Interviewer: What surface does the binder cover on its target, the ribosomal protein S18 acetylase RimI from Paenibacillus?

Designer: Mostly strands and neighbouring loops, where acidic side chains mix with arginines and hydrophobic patches. All structures and binding effects here are computed predictions rather than experimental measurements.

Interviewer: The target sequence is: MNMSELKRLIISIEIKALEKTIVDGEGKSHFVDLIRGRIDHLRREADWIHPFDKELPVSRPAMTNLVIRDAAIDDVDMIRDVYRRSSLTNETDHDLIAANPEWLVWDEALLPFAHVAVVDGRIVGFATARPVDDFLELEDLFTDPDWMRQGVASALIADIAQRGVRIEVSANLAKAFYESAGFVVIGVADSPGGPLLRMHREVSKP

The starting antibody Fv is: VH: EVQLVESGGGLVQPGGSLRLSCAASEITFGRDHMRWVRQAPGKGLEWVSDIRGRGITFYADSVKGRFSISRDNSKNTMYLQMSDLRAEDTAVYYCARHLYIDGRQMQVWGQGTTVTVSS VL: DIQMTQSPASLSASVGDRVTISCQASQDISRSLNWYQHKPGRAPKLLIFDTSTLATGVPSRFSGSGSGTHFTLTISSLQPEDIATYYCLQSESDPRTFGGGTKVEIK

The predicted pose of the binder on its target:
Amino acid sequence: MNMSELKRLIISIEIKALEKTIVDGEGKSHFVDLIRGRIDHLRREADWIHPFDKELPVSRPAMTNLVIRDAAIDDVDMIRDVYRRSSLTNETDHDLIAANPEWLVWDEALLPFAHVAVVDGRIVGFATARPVDDFLELEDLFTDPDWMRQGVASALIADIAQRGVRIEVSANLAKAFYESAGFVVIGVADSPGGPLLRMHREVSKP
Amino acid sequence: EVQLVESGGGLVQPGGSLRLSCAASEITFGRDHMRWVRQAPGKGLEWVSDIRGRGITFYADSVKGRFSISRDNSKNTMYLQMSDLRAEDTAVYYCARHLYIDGRQMQVWGQGTTVTVSS
Amino acid sequence: DIQMTQSPASLSASVGDRVTISCQASQDISRSLNWYQHKPGRAPKLLIFDTSTLATGVPSRFSGSGSGTHFTLTISSLQPEDIATYYCLQSESDPRTFGGGTKVEIK
Repeated sequence: MNMSELKRLIISIEIKALEKTIVDGEGKSHFVDLIRGRIDHLRREADWIHPFDKELPVSRPAMTNLVIRDAAIDDVDMIRDVYRRSSLTNETDHDLIAANPEWLVWDEALLPFAHVAVVDGRIVGFATARPVDDFLELEDLFTDPDWMRQGVASALIADIAQRGVRIEVSANLAKAFYESAGFVVIGVADSPGGPLLRMHREVSKP
Repeated sequence: EVQLVESGGGLVQPGGSLRLSCAASEITFGRDHMRWVRQAPGKGLEWVSDIRGRGITFYADSVKGRFSISRDNSKNTMYLQMSDLRAEDTAVYYCARHLYIDGRQMQVWGQGTTVTVSS
Repeated sequence: DIQMTQSPASLSASVGDRVTISCQASQDISRSLNWYQHKPGRAPKLLIFDTSTLATGVPSRFSGSGSGTHFTLTISSLQPEDIATYYCLQSESDPRTFGGGTKVEIK
């Protein structure tokens, strides 16, 4: 067994334990989200989408008809739909989510911090960036599953970055994506679902 | 006007445990960033721990592995579980809540609760 | 960990005086410097974040400047209610670290 195969085996064992925790757990939406984030992170580390592929773009150009704007109250239903549909892309979560449907409801109290990506009147992604001290904490970054890999998440990050403030994230997914968006790893953060990568994007110098 | 109240401080022996609470009387914390800061007698302020949205937590090196910050939104309360307490943990402990009102940042603090670790 | 050094450790000034407090970081923290006011028996209060941005409700006589490793807090016209200890806090990296404080008194 080579080192790559050993790493994948170790990751698969951890994923199984986390999946059992979701099934056995008495989770709120927050708890399930953290565990799902850990599972998704582990799957990306194991390269389940592809064996390492240098042809995958690390960052993608935004679509030409994509508009990024601040969220408004009328967007809440569409934001909730993107949040729910994106959360449901992991089949192993479906039984737990069916037992706890409130876990798929995005909290509209976050509306003042939300940014939406719009194509032809449809919200195809959103991000939530909350001010903390002198930086923005990126708490949500979701792309509609039908629009993934088309630069939506990159466009959301670029728009938030125009505010001239450092952005920090606890990465539960897509380390390579965040690196392509100018983030660097700065440590590890603790969570109820286990450790997450801590990353930040500094303010660009002129 | 203070809207946060800390409680649970007291006298404890070295190696003992305490749980501090930080509560508000009206509005749920939601995913607000919250913080513990302490001040030992005769010393300056020391950052202890943060809890951010989605339950992500951070700790000072001096307390890592011994202290655990958590939040129960159903009780509108944040906690600091302190274990393996040492004399140097003697301090006034303050909680803080980060708010965003009318597009501007502000912080709300409690008045503090005193922890004394002594034989 | 990033060390934050404040100077002076204490100062006395008259009402109306301009007061300047310095904070130096052990490494480049860009603009990630915040200032707190702490009065005995009271909770700490955020004054300034991101080097120079005043927090809600902070009087305009307070100002901040600096970048990289050297930062200052200025009180343009000291008032009696400004008697306190002032702390800088770096938020560039974890663990967050405070300076040692500067005690400000009225003559």

How do they meet?

Designer: Numbering is sequential along each chain. I label binder residues heavy or light, so unlabelled residues belong to the target. Heavy R31, R35, R52 and R54 form salt bridges with acids between D133 and D140. Heavy Y100 rests against F113 and P131, while the light chain meets D133, D134 and R166.

Interviewer: What does heavy G53R do in the first trial?

Designer: Predicted affinity increases. The glycine in CDR-H2 only grazes E139, whereas arginine lies against L110 and E139 and forms salt bridges with E139 and D140. Heavy R31 gives up those acids and shifts to D107 and A109. A long, positive side chain seems to suit this acidic patch, and the variant becomes the parent sequence.

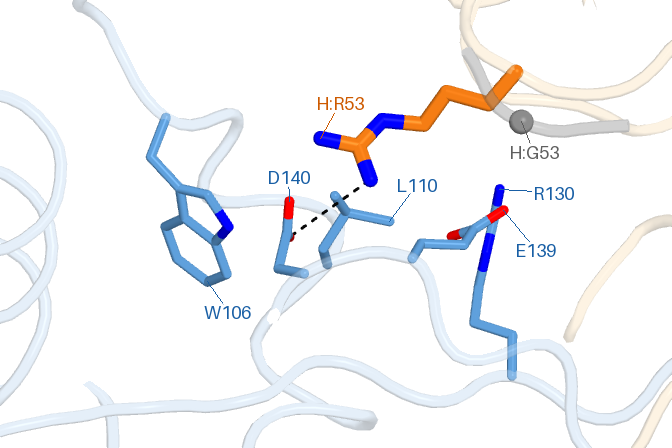
Heavy G53R near L110, E139 and D140, with the old side chain gray, the new one orange and target residues blue. Throughout, dashed lines are the polar contacts of just the one model drawn; only those that persist from model to model count as bonds in the text.

Interviewer: And heavy H98F + light E92L?

Designer: The pair is predicted to strengthen binding. In CDR-H3, phenylalanine settles against V132, which histidine only brushed. In CDR-L3, leucine trades a salt bridge with R166 for packing against it, and removes a negative charge near D134 and E202. Better hydrophobic contact or less repulsion could explain the gain, but their shares are unknown. Both substitutions enter the parent sequence.

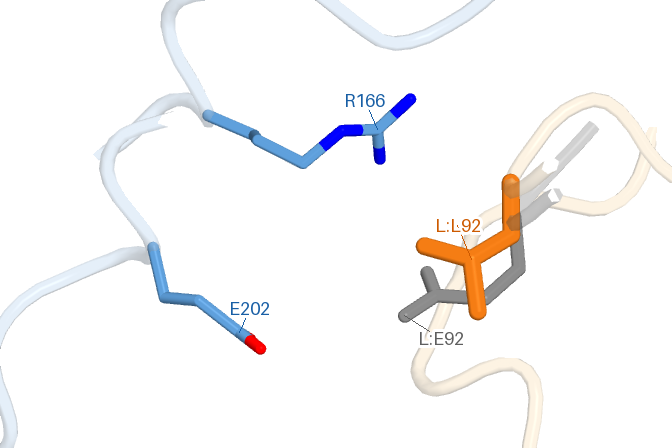
Light E92L beside target R166 and E202.

Interviewer: What about heavy R35N + heavy I56T?

Designer: Predicted affinity decreases sharply, and the complex cannot be modelled reliably. In the parent sequence, heavy R35 pairs with D133 and heavy I56 touches S170 and L196. Asparagine lacks the charge and threonine offers less hydrophobic surface, so either could be responsible.

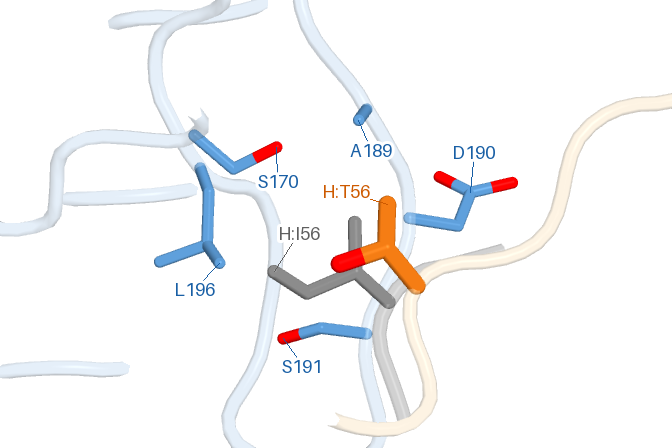
Heavy I56T among target S170, D190 and L196.

Interviewer: How does heavy G55N + light S32D fare?

Designer: Predicted affinity is essentially unchanged, so neither is kept. Asparagine makes fuller contact with P192 than glycine does. Aspartate replaces the serine's hydrogen bonds to D134 and R166 with packing and a salt bridge to R166, but its charge also sits near D134. Attraction and repulsion may cancel.

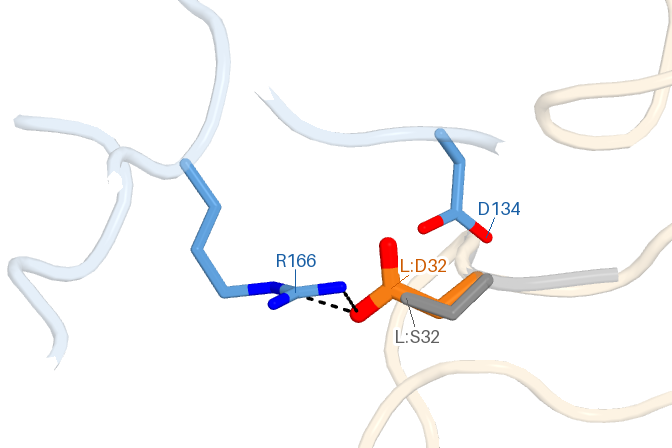
Light S32D with target D134 and R166.

Interviewer: What happens with heavy R54N + light D50G?

Designer: Predicted binding stays about level, and the parent sequence stands. Asparagine loses the arginine's salt bridge to D140, while glycine removes both packing and a charge conflict at D134. A loss may offset a gain, or both positions may matter little.

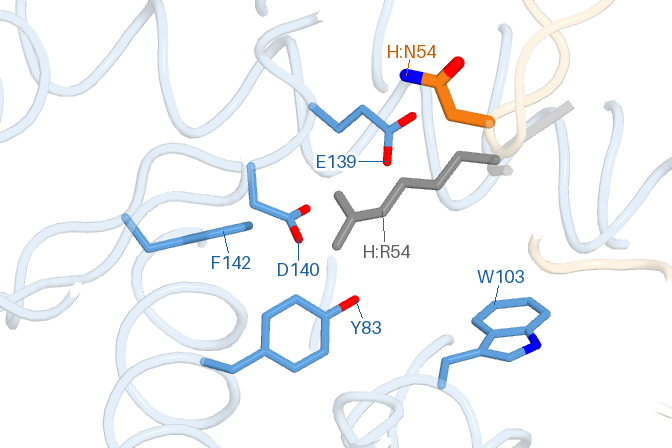
Heavy R54N near target Y83, E139 and D140.

Interviewer: And light L92M alone?

Designer: There is no appreciable change in predicted affinity. Leucine leans on R166, while the more flexible methionine only skims R166 and E168. That suggests this packing contributes little. Leucine stays.

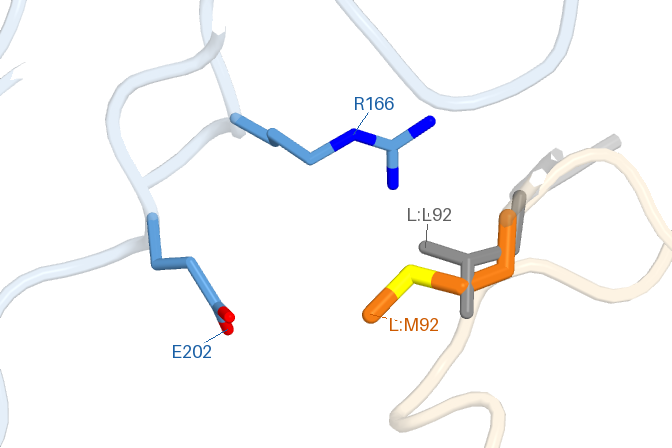
Light L92M beside target R166 and E202.

Interviewer: What comes of heavy D32H + light R96I?

Designer: It is predicted to weaken binding greatly, leaving no dependable bound arrangement. The parent sequence has salt bridges from heavy D32 to R130 and from light R96 to D133, and neither replacement carries the charge its bridge needs. Again a positive partner of D133 disappears, although this trial cannot separate the two losses.

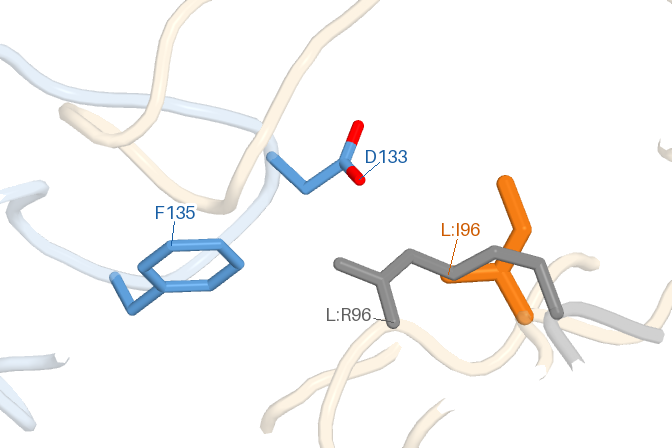
Light R96I, overlaid on the parent sequence's pose, near target D133 and F135.

Interviewer: What about heavy R31K?

Designer: Predicted affinity holds steady. At this stage the arginine's consistent contact is a hydrogen bond from its backbone to R130, which lysine only brushes. Heavy R53 also gains contact with E139. Arginine itself appears dispensable here, though it remains in the parent sequence.

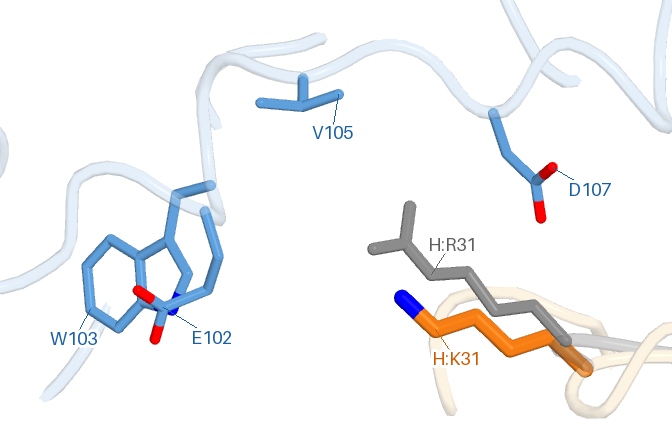
Heavy R31K near target W103, V105 and D107.

Interviewer: How about light S32G + light F49Y?

Designer: Predicted affinity increases, and both join the parent sequence. Glycine gives up the hydrogen bonds to D134 and R166, while neighbouring light R31 gains one to the backbone of G164. The framework tyrosine sits against D133 just as phenylalanine does, and heavy D50 now lies near that like-charged residue. Glycine may let CDR-L1 settle differently, but the contacts do not clearly explain the gain.

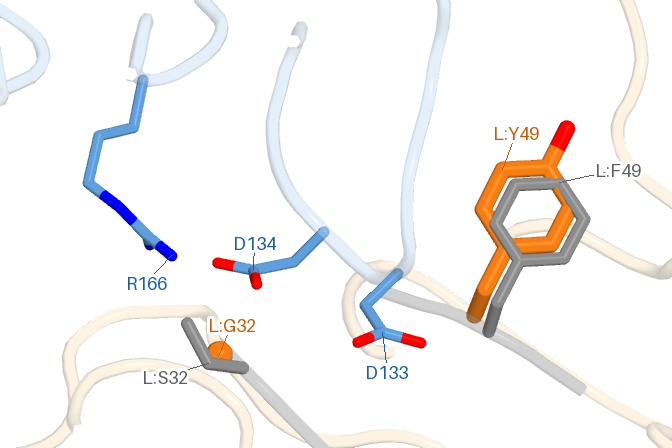
Light S32G + light F49Y with target D133, D134 and R166.

Interviewer: What does heavy R35H + heavy G103S do?

Designer: Predicted affinity decreases steeply, with no trustworthy model of the complex. Histidine is shorter than arginine and mostly neutral, a poor substitute in the salt bridge to D133. Heavy G103 has no lasting target contact, though serine could alter its loop. Both trials that replace heavy R35 fare badly, which implicates that bridge without isolating it.

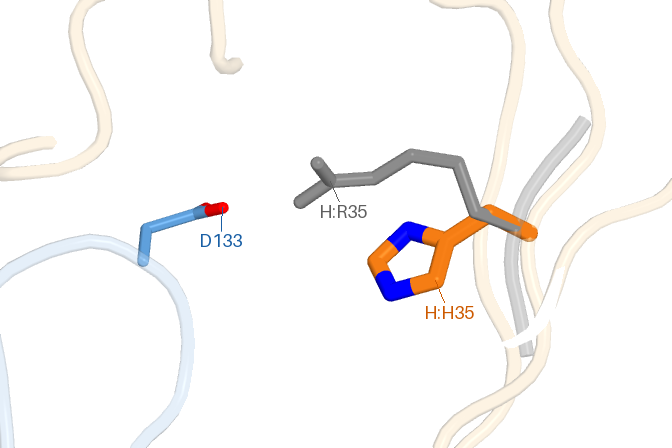
Heavy R35H, overlaid on the parent sequence's pose, beside target D133.

Interviewer: And heavy R31K + heavy Q105Y?

Designer: Together they are predicted to weaken binding. Lysine retains the salt bridge that heavy R31 now makes with D107, but loses the contacts with A109 and R130. Tyrosine preserves the glutamine's contact with V132 and hydrogen bond to the D133 backbone, and also presses against D133. Since heavy R31K alone is neutral in the earlier parent sequence, the bulky ring is the likelier cause.

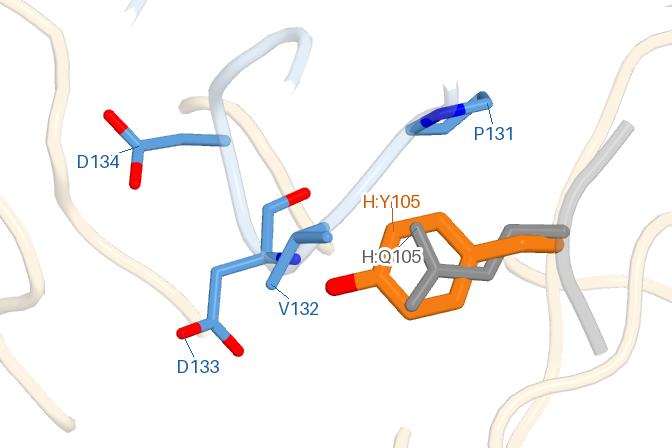
Heavy Q105Y near target V132, D133 and D134.

Interviewer: What about heavy Q105W + light S91A?

Designer: There is a large decrease in predicted affinity, and the binder cannot be placed with confidence. Light S91 normally nestles against D133 and hydrogen bonds to D134 and, through its backbone, R166. Alanine lacks its hydroxyl, while tryptophan may crowd the glutamine's place beside V132 and D133. Either could disrupt the fit around this target loop.

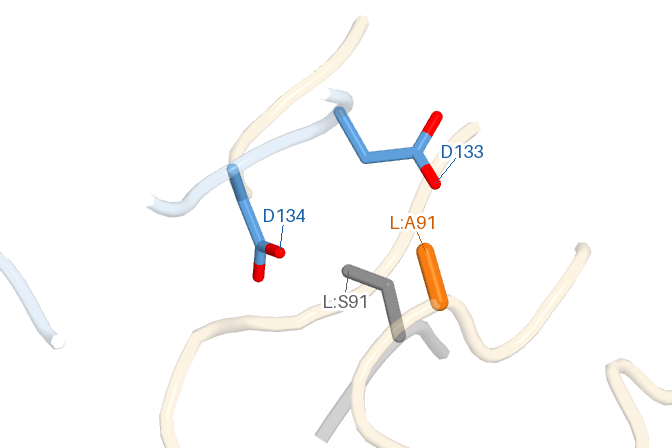
Light S91A beside target D133 and D134.

Interviewer: How does heavy D32L + heavy H33L turn out?

Designer: This pair is predicted to weaken binding substantially. Heavy position 32 now has no persistent target contact with either side chain. Heavy L33 still touches R130 and V132 but cannot make the histidine's hydrogen bond to E139, and contacts elsewhere with E137, S170 and G164 fade. The missing hydrogen bond may matter, as may a change in the shape of CDR-H1.

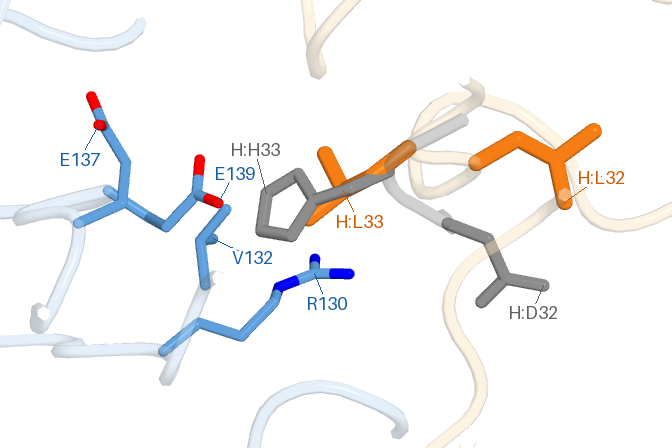
Heavy D32L + heavy H33L near target R130, V132 and E139.

Interviewer: And heavy H33W + light L92R?

Designer: Predicted affinity decreases. Tryptophan spreads over V132, F135 and E137, losing the histidine's contact with R130 and hydrogen bond to E139. Arginine reaches E202 for a salt bridge, but puts positive charge beside R166, where leucine simply rested. The lost bond and the new repulsion are both plausible costs.

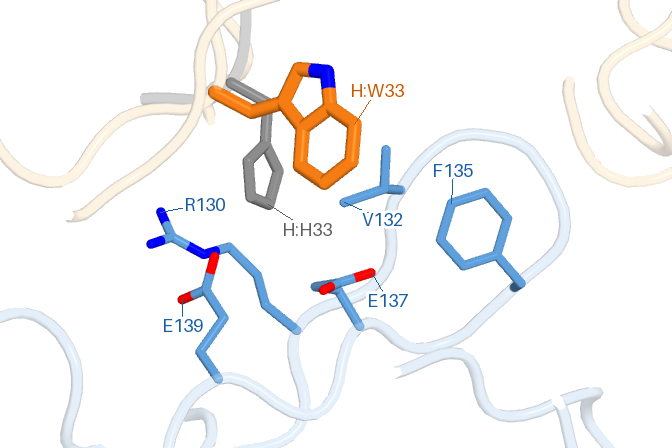
Heavy H33W among target V132, F135, E137 and E139.

Interviewer: What happens with heavy R31T + heavy G55N?

Designer: Predicted binding is about the same. Threonine touches D107 without a salt bridge and keeps the backbone hydrogen bond to R130, while asparagine again meets P192. Neither the lost bridge nor the added contact seems decisive, and the parent sequence is retained.

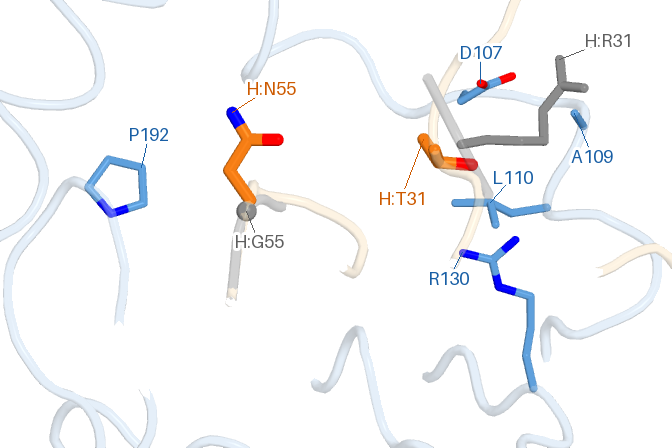
Heavy R31T + heavy G55N with target D107, R130 and P192.

Interviewer: How about heavy H33Y + light L92D?

Designer: Predicted affinity hardly moves, so neither is adopted. Tyrosine keeps the histidine's contacts, including the E139 hydrogen bond, and adds packing against E137 and E139. Leucine and tryptophan both lack that bond, which supports its importance, although each comes with a second substitution. Aspartate forms a salt bridge with R166, perhaps offset by repulsion from D134.

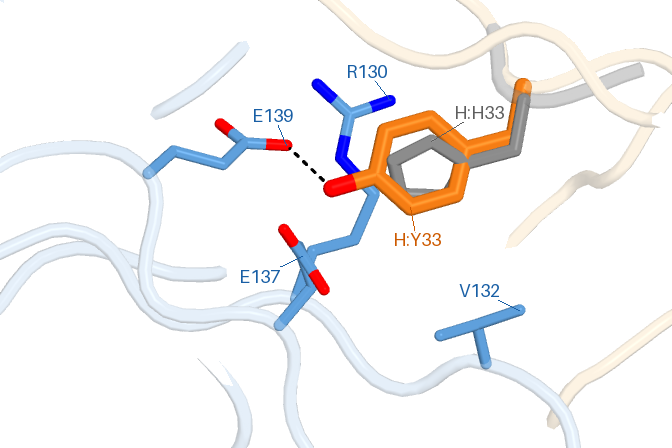
Heavy H33Y among target R130, V132, E137 and E139.

Interviewer: What does heavy R31S + light L92F do?

Designer: It leaves predicted affinity much as it is, and is not carried forward. Serine replaces the D107 salt bridge with a hydrogen bond and keeps the backbone bond to R130. Phenylalanine lies against R166 as leucine does. Both positions appear tolerant.

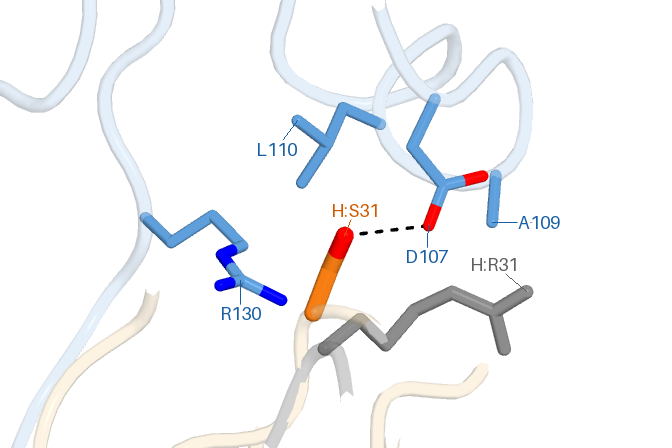
Heavy R31S near target D107, A109 and R130.

Interviewer: Which design is best overall?

Designer: The one carrying heavy G53R + heavy H98F + light S32G + light F49Y + light E92L. Its predicted affinity is far above the starting design's, and its interface is modelled with confidence.

Its sequence is: VH: EVQLVESGGGLVQPGGSLRLSCAASEITFGRDHMRWVRQAPGKGLEWVSDIRRRGITFYADSVKGRFSISRDNSKNTMYLQMSDLRAEDTAVYYCARFLYIDGRQMQVWGQGTTVTVSS VL: DIQMTQSPASLSASVGDRVTISCQASQDISRGLNWYQHKPGRAPKLLIYDTSTLATGVPSRFSGSGSGTHFTLTISSLQPEDIATYYCLQSLSDPRTFGGGTKVEIK

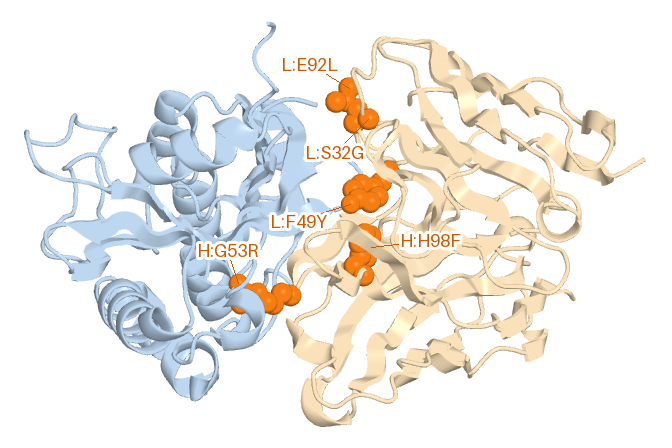
The whole final complex, with the target pale blue, the binder pale orange and side chains that differ from the start as orange spheres.

Interviewer: So what does this target want from a binder?

Designer: The predictions favor arginines facing its acids: heavy R53 at E139 and D140, heavy R52 at E137, and heavy R35 and light R96 at D133. Only the benefit of heavy R53 is isolated by a single substitution. They also favor aromatic rings at heavy F98 and Y100, over V132, P131 and F113. Hydrogen bonds appear to complete the fit, from histidine or tyrosine at heavy position 33 to E139, and from light S91 to D134. Light G32 and Y49 are favored as a pair, while heavy positions 31 and 55 and light position 92 allow some variety.

Judging from paired substitutions, the predictions argue against removing the positive partners of D133, giving up those hydrogen bonds, placing a large ring at heavy position 105, or possibly adding positive charge beside R166.